The surface that this antibody Fv covered on its target, a sigma-70 region 4 domain-containing protein from an unclassified Sphingomonas, was largely helical. Charged side chains lay at one end, with a more hydrophobic stretch beside them.

Target sequence: MCNKISDTEALERIAAALESMPDWPRAVFVRHRFDDADYSTIAAELRISVKLVERHFATAMLHLHRAVFEDDQP

Starting design: VH: EVQLVESGGGLVQPGGSLRLSCAASGFTISYPEMHWVRQAPGKGLEWVASIIALFSSTSYADSVKGRFTISADTSKNTAYLQMNSLRAEDTAVYYCARDGNGYNSSTGEYGIHYWGQGTLVTVSS VL: DIQMTQSPSSLSASVGDRVTITCRASQSIGNFLAWYQQKPGKAPKLLIYSATSLQSGVPSRFSGSRSGTDFTLTISSLQPEDFATYYCQQLYGDPLTFGQGTKVEIK

In silico complex, binder last:
Amino acid sequence: MCNKISDTEALERIAAALESMPDWPRAVFVRHRFDDADYSTIAAELRISVKLVERHFATAMLHLHRAVFEDDQP
Amino acid sequence: EVQLVESGGGLVQPGGSLRLSCAASGFTISYPEMHWVRQAPGKGLEWVASIIALFSSTSYADSVKGRFTISADTSKNTAYLQMNSLRAEDTAVYYCARDGNGYNSSTGEYGIHYWGQGTLVTVSS
Amino acid sequence: DIQMTQSPSSLSASVGDRVTITCRASQSIGNFLAWYQQKPGKAPKLLIYSATSLQSGVPSRFSGSRSGTDFTLTISSLQPEDFATYYCQQLYGDPLTFGQGTKVEIK
Repeated sequence: MCNKISDTEALERIAAALESMPDWPRAVFVRHRFDDADYSTIAAELRISVKLVERHFATAMLHLHRAVFEDDQP
Repeated sequence: EVQLVESGGGLVQPGGSLRLSCAASGFTISYPEMHWVRQAPGKGLEWVASIIALFSSTSYADSVKGRFTISADTSKNTAYLQMNSLRAEDTAVYYCARDGNGYNSSTGEYGIHYWGQGTLVTVSS
Repeated sequence: DIQMTQSPSSLSASVGDRVTITCRASQSIGNFLAWYQQKPGKAPKLLIYSATSLQSGVPSRFSGSRSGTDFTLTISSLQPEDFATYYCQQLYGDPLTFGQGTKVEIK
């Protein structure tokens, strides 16, 4: 049914996806997930609206989802 | 390819209700911001509502707050606009639209990249 | 709410003319602005995203520029298919407001 990957492989894919991720989504993702900043704090830091923070975080989540779960080998 | 198909438009009396549907294909509706934009006959574009389904994050124009509800059913890859307490000034073509935040587009693109064909809503006695 | 003041409301031009349409935002919106073209009976079509970036499939005669809160759409040499109504839209913050539109007509 499912093709489970190892924890090590998952971490490697996440690291690669963060490196390939566009700058705005990556900045928002890192601040929110690694630094535990809430959206309003991130919005103030980046001088953008909270709505744009949400859009960028959604973009980051898509990028990571594709890297971990949709990157099937040929 | 990305496609958006609106349905559910029609003639309705003032005070009535109508639900519009936007069937999406070519992408997963969870991630991009989905929009409803309307255009009254002979008038300009007016943004109505948006949703980011991943977070259940919704936004509304002041003219429709409390009367309209945007939602998404990710299992059907479909967005909806529930319109209640309709008024004559709600008469418009309603477009479903999607921003550039999707599988095959650059992230961080600021615009509404994909539009449906529109569905006409007429509110008249 | 962020108001987008678009000018002119309409203009007449000939094929080959350089056409300039402007939008001014009521506050700073960064580059979070788009330009659309709409022909009668059709959905809007994205021309420029992020203030200056040309959408795929859009002819290179279209360009966008920004100076502070002033945004410009330029058509370098107007073609017959460019007679349409043009809208700007800010995407910085809710509500995501449009300009009132500029109708470009044949002279």

All structures and binding outcomes described here were predicted by computer, not measured. Numbering runs sequentially along each chain. Binder residues are marked HC (heavy chain) or LC (light chain), and unmarked residues belong to the target.

## Step 1: Polar contacts

HC E33Y/N101Y and LC D94Y introduced three tyrosines. HC Glu33 had formed salt bridges with Lys51 and Arg55, LC Asp94 had paired with Lys51, and HC Asn101 had hydrogen-bonded to Thr59. Of the starting design and this variant, the better predicted binder was the starting design. The variant could not be placed reliably, perhaps because tyrosine cannot balance the target's positive charges.

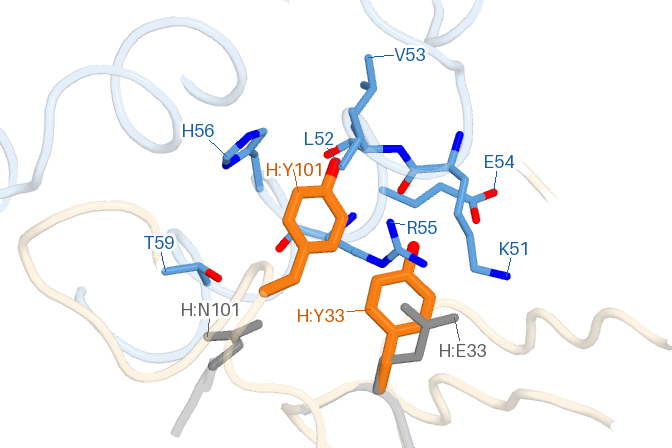
HC E33Y/N101Y is overlaid on the earlier pose, with old side chains gray, new ones orange and target residues, including Lys51, Arg55 and Thr59, blue. Throughout, dashed lines are the polar contacts of just the one model drawn; the text counts only contacts that most of the models share.

## Step 2: Tryptophans in CDR-H2

HC F55W/S59W enlarged a ring lying against Phe57 and Ala58 and a serine hydrogen-bonded to Lys51. The variant was predicted to underperform the working design, still the starting sequence. Its pose was uncertain, so crowding by the indoles was only a possible explanation.

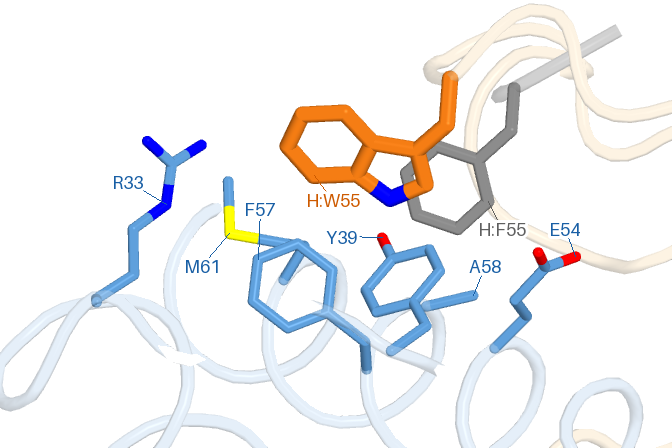
HC F55W is shown with target Tyr39, Phe57 and Ala58.

## Step 3: Methionine and glutamate

HC Y31M/S59E replaced a tyrosine resting on Met61 and Leu62, along with the same serine. In predicted binding, this was a step backward. No dependable pose emerged, and any attraction between the new acid and Lys51 apparently failed to offset the pair's costs.

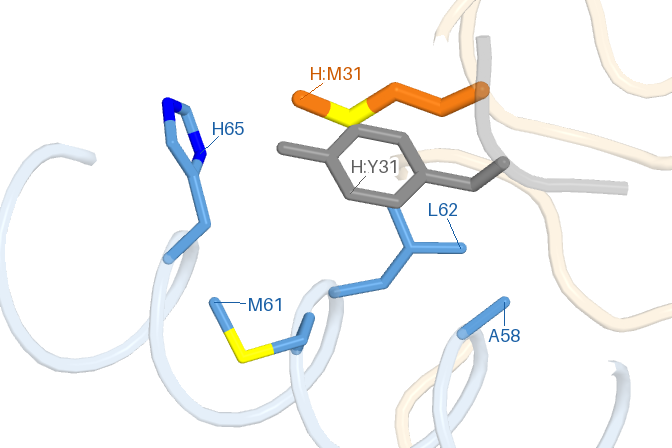
HC Y31M is shown with target Met61, Leu62 and His65.

## Step 4: Both CDR3 loops

HC G108E changed a glycine that grazed His56, while LC Y92F removed the hydroxyl from a ring contacting Ile48, Ser49 and Leu52. Together they produced tighter predicted binding and were carried forward.

HC Glu108 lay against Pro25 and His56, and LC Phe92 retained the Ile48 contact and a backbone hydrogen bond to Ser49. Lys51 gained packing from LC Leu96 but lost its bond to HC Ser59. The added surface at HC 108 may have helped, although neither mutation was tested alone.

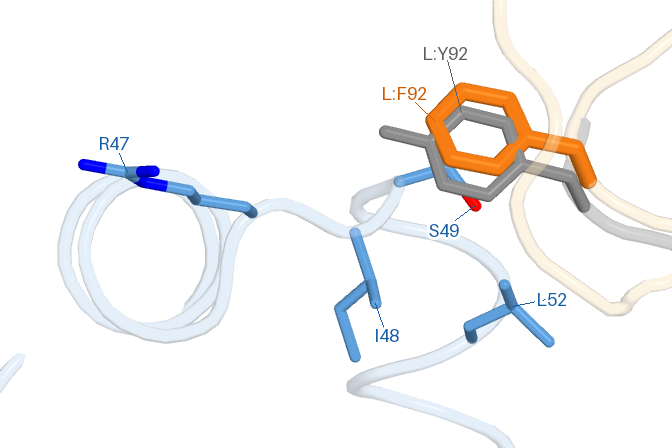
LC Y92F is shown with target Ile48, Ser49 and Leu52.

## Step 5: Small side chains

In HC S57N/S59A/G102D, the first serine had hydrogen-bonded to Glu54, the second had brushed Lys51, and the glycine had sat near Pro22, Arg55, Thr59 and His63. Of the two designs, the working design was by far the better predicted binder. The variant had no well-defined pose. Disturbing the Glu54 bond or restricting the glycine's flexible backbone could have been responsible.

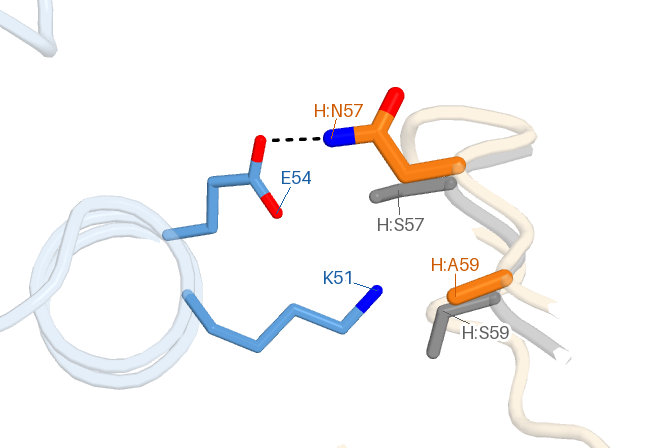
HC S57N/S59A is shown with target Lys51 and Glu54.

## Step 6: Along CDR-H3

HC Y103F/E108D/Y110E altered residues that touched, respectively, Leu62, Pro25 and His56, and Leu52 and His56. The variant underperformed the working design in the prediction.

HC Phe103 still met Leu62, but the shorter HC Asp108 scarcely reached the target. HC Glu110 exchanged its predecessor's packing and His56 hydrogen bond for a salt bridge to Arg55. The lost packing probably outweighed the new charge pair.

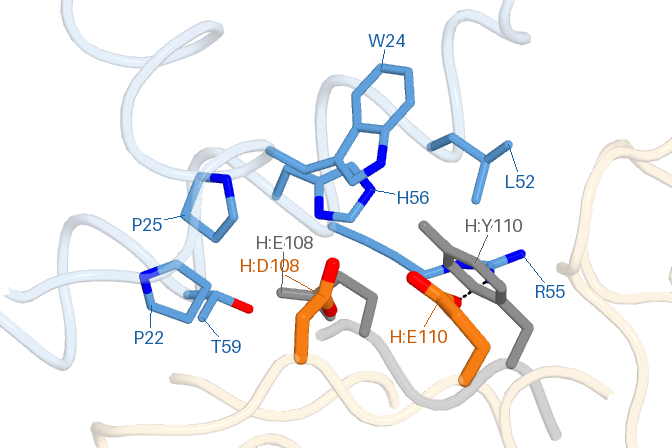
HC E108D/Y110E is shown with target Pro25, Leu52, Arg55 and His56.

## Step 7: A tyrosine and two serines

HC Y31V/S50R/S106T replaced the ring on Met61, Leu62 and His65, a serine bonded to Lys51, and a serine skimming Pro22 and Asp23. Predicted binding took a large step backward, and no reliable pose remained. Arginine may have repelled Lys51, and valine offers less packing surface than tyrosine.

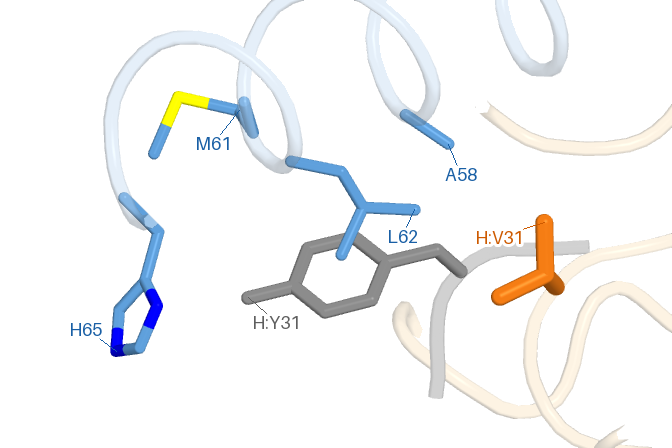
HC Y31V is shown with target Met61, Leu62 and His65.

## Step 8: Amides and an aspartate

HC S59Q/G102N/E108D changed the serine near Lys51, the glycine near Thr59 and the glutamate on Pro25 and His56. The mutations produced much looser predicted binding. The new contacts could not be established, but both E108D and a substitution of HC Gly102 had featured in earlier losses.

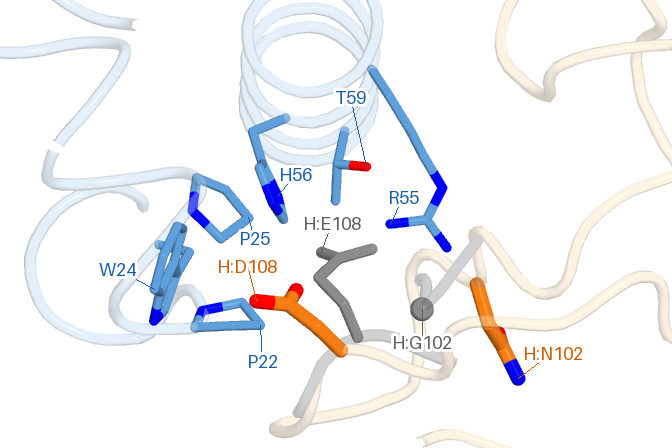
HC G102N/E108D is shown with target Pro25, His56 and Thr59.

## Step 9: Larger hydrophobic residues

HC E33W/L54W/S106L replaced an acid paired with Lys51, a leucine on Ala58 and Met61, and the serine near Pro22. Between this variant and the working design, the prediction strongly favored the working design. The variant found no convincing placement, plausibly because it lost a salt bridge while adding rigid bulk.

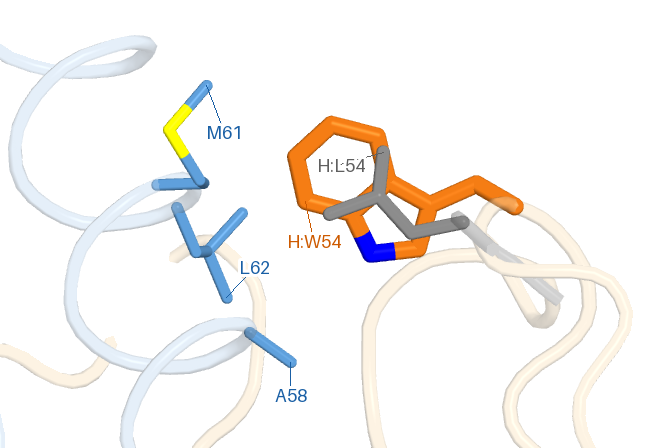
HC L54W is shown with target Ala58, Met61 and Leu62.

## Step 10: An acid in each chain

HC Y103E and LC L96D replaced residues resting on Leu62 and Lys51, respectively. The variant was predicted to perform about like the working design and was not adopted.

LC Asp96 formed salt bridges with Lys51 and Arg55, while HC Glu103 made no lasting contact. Arg55 also gained a bridge to HC Glu33 but lost one to HC Asp99, and HC Tyr110 lost its bond to His56. These gains and losses may have cancelled.

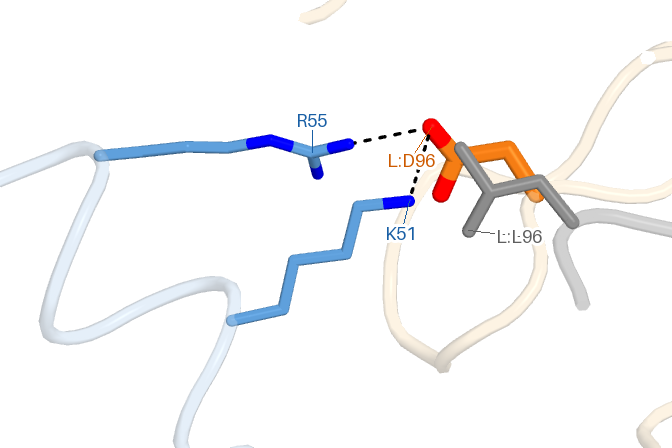
LC L96D is shown with target Lys51 and Arg55.

## Step 11: Phenylalanines and a glutamate

HC P32F/N101F/Y103E changed a proline without steady contacts, the asparagine bonded to Thr59 and the tyrosine on Leu62. In predicted binding this was an improvement, and the variant became the working design.

HC Phe32 now covered Leu62, which HC Glu103 had left, and HC Phe101 settled against Leu52, Arg55 and His56. HC Glu33 regained its bridge to Arg55, although HC Tyr110 lost its bond to His56. Aromatic rings can pack against arginine and histidine as well as leucine, which may explain the gain, but their separate contributions were not isolated.

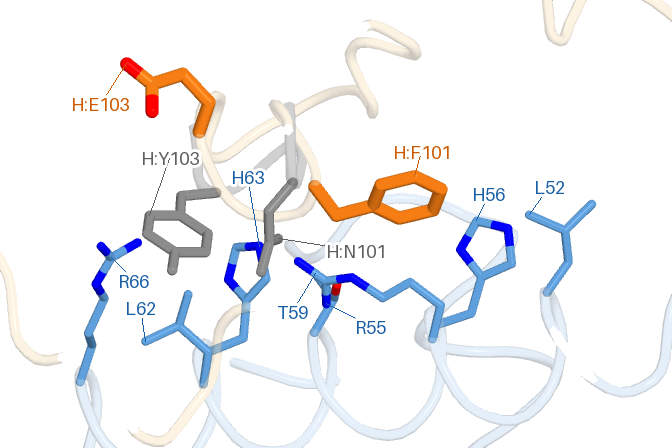
HC N101F/Y103E is shown with target Leu52, Arg55, His56 and Leu62.

## Step 12: Nonpolar contacts

In HC I52M/F55A/F101M, the isoleucine had touched Glu54 and Arg55, the first ring Glu54, Phe57 and Ala58, and the second Leu52, Arg55 and His56. The mutations produced far looser modelled binding.

HC Met52 moved to Ala58, HC Ala55 lost steady contact, and HC Met101 kept Arg55 and His56 but not Leu52. The side chains remained nonpolar, suggesting that size and shape mattered as well as hydrophobicity.

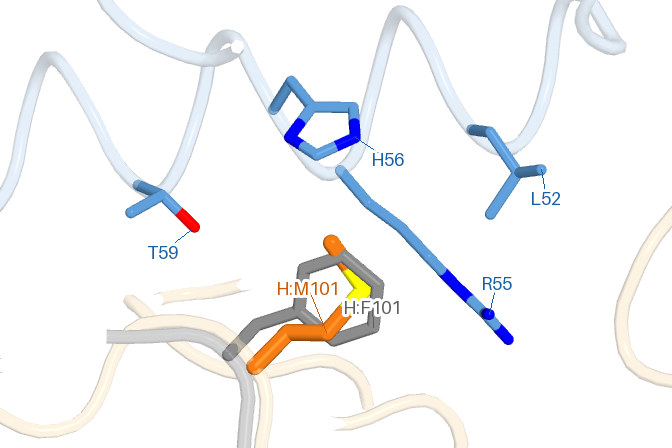
HC F101M is shown with target Leu52, Arg55 and His56.

## Step 13: Across the heavy-chain loops

HC Y31M/I52T/S106R replaced the tyrosine on Met61, Leu62 and His65, the isoleucine on Glu54 and Arg55, and the serine near Pro22. Of the two designs, the working design was expected to bind much better. The variant's pose was unresolved, though the result fitted earlier losses involving HC Tyr31 or HC Ile52.

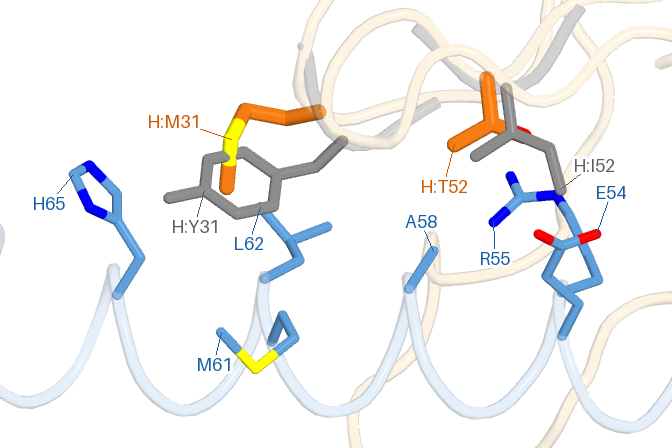
HC Y31M/I52T is overlaid on the earlier pose beside target Glu54, Arg55, Met61 and His65.

## Step 14: Tryptophans in two loops

HC E33W/G102W replaced the acid bridging Lys51 and Arg55 and a glycine whose backbone now hydrogen-bonded to Arg66. The variant was predicted to underperform the working design by a wide margin. It could not be positioned with confidence, and lost charge pairing and a crowded loop were both plausible causes.

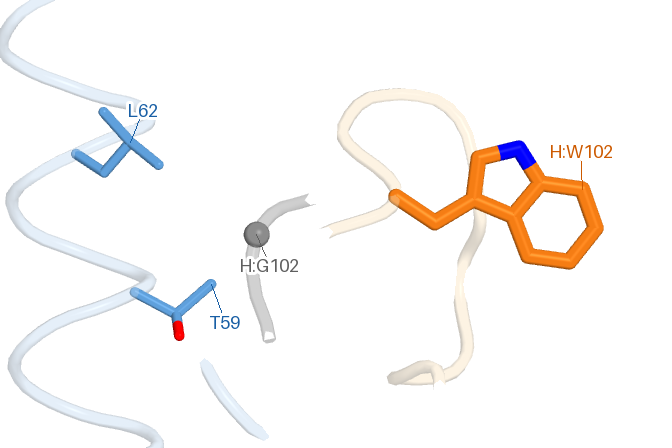
HC G102W is overlaid on the earlier pose beside target Thr59 and Leu62.

## Step 15: CDR-H1 and CDR-H2

HC T28D/S30L/L54M changed two residues without steady contacts and a leucine touching Met61. In modelled binding this was an improvement, and all three mutations were kept.

HC Asp28 and HC Leu30 still made no steady contact, while HC Met54 reached both Ala58 and Met61. The pose shifted, bringing HC Phe55 against Tyr39 and letting HC Ser105 touch Pro22 and hydrogen-bond to His63. Bonds from HC Tyr31 to His65 and HC Ser50 to Lys51 disappeared. Flexible methionine may have eased this adjustment, though the other mutations could have acted indirectly.

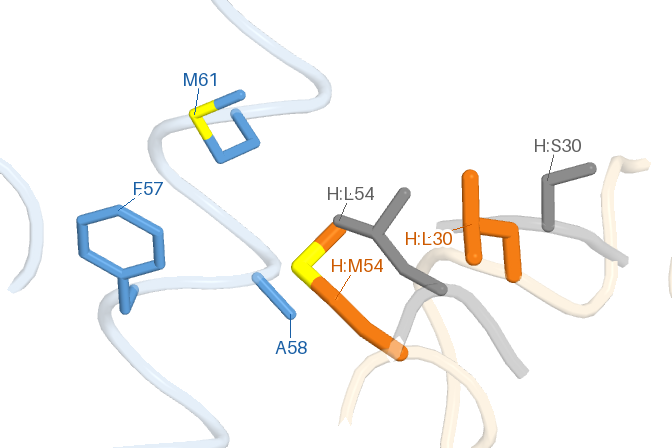
HC S30L/L54M is shown with target Phe57, Ala58 and Met61.

## Step 16: A ring and two acids

HC Y31S/E33A/D99Y replaced the ring on Met61, Leu62 and His65, the glutamate paired with Lys51 and Arg55, and the aspartate paired with Arg55. This produced much looser predicted binding, with no trustworthy pose. The variant had probably surrendered both packing and charge complementarity.

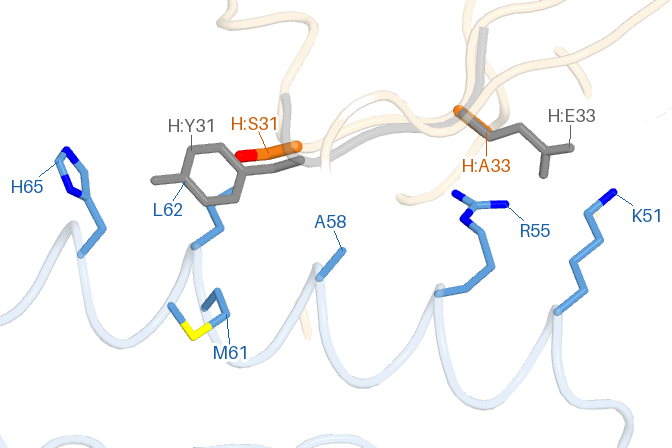
HC Y31S/E33A is overlaid on the earlier pose beside target Lys51, Arg55, Met61 and Leu62.

## Step 17: Two reversions and an aspartate

HC F32P/M54L/S105D changed the phenylalanine on Leu62, the methionine on Ala58 and Met61, and the serine on Pro22 and His63. Of the two designs, the working design was the far better predicted binder.

HC Leu54 kept the same partners, but HC Pro32 only brushed the target and HC Asp105 lost steady contact. HC Phe101 also gave up Leu52 and a backbone bond to Arg55. The contacts therefore pointed more toward HC positions 32 and 105 than 54.

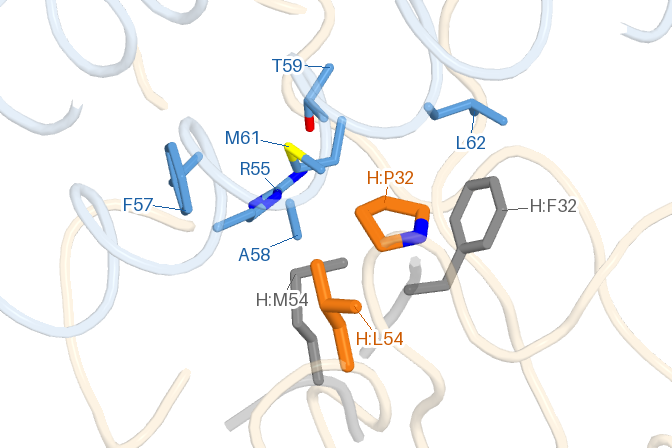
HC F32P/M54L is shown with target Ala58, Met61 and Leu62.

## The resulting design

The best design came from step 15 and was predicted to bind far better than the start, with a confidently modelled interface. It carried HC T28D/S30L/P32F/L54M/N101F/Y103E/G108E and LC Y92F.

Final design: VH: EVQLVESGGGLVQPGGSLRLSCAASGFDILYFEMHWVRQAPGKGLEWVASIIAMFSSTSYADSVKGRFTISADTSKNTAYLQMNSLRAEDTAVYYCARDGFGENSSTEEYGIHYWGQGTLVTVSS VL: DIQMTQSPSSLSASVGDRVTITCRASQSIGNFLAWYQQKPGKAPKLLIYSATSLQSGVPSRFSGSRSGTDFTLTISSLQPEDFATYYCQQLFGDPLTFGQGTKVEIK

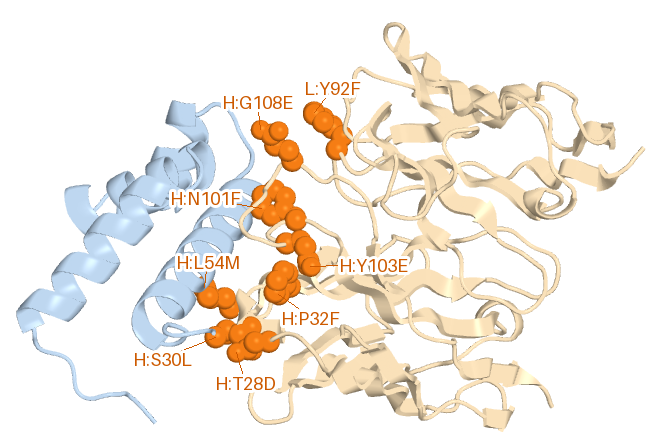
The final complex is shown with the target pale blue, the binder pale orange and the side chains that differ from the start as orange spheres.

The predictions favored acids facing Lys51 and Arg55, supplied by HC Glu33, HC Asp99 and LC Asp94. Around them they favored aromatic packing: HC Tyr31 and HC Phe32 near Leu62, HC Phe55 against Tyr39 and Phe57, and HC Phe101 across Leu52, Arg55 and His56. Medium-sized nonpolar residues at HC 52 and 54, small hydrogen-bonding residues at HC 57 and 105, and HC Thr107 against Pro25, His56 and Thr59 completed the interface.

Because mutations came in groups, the warnings apply most firmly to combinations. Every variant that replaced HC Tyr31, HC Glu33, HC Ile52 or HC Gly102, or introduced tryptophan, was predicted to bind worse, and variants that traded packing for extra salt bridges brought no gain. Overall, the predictions favored keeping the existing charge pairs and extending well-fitted packing around them.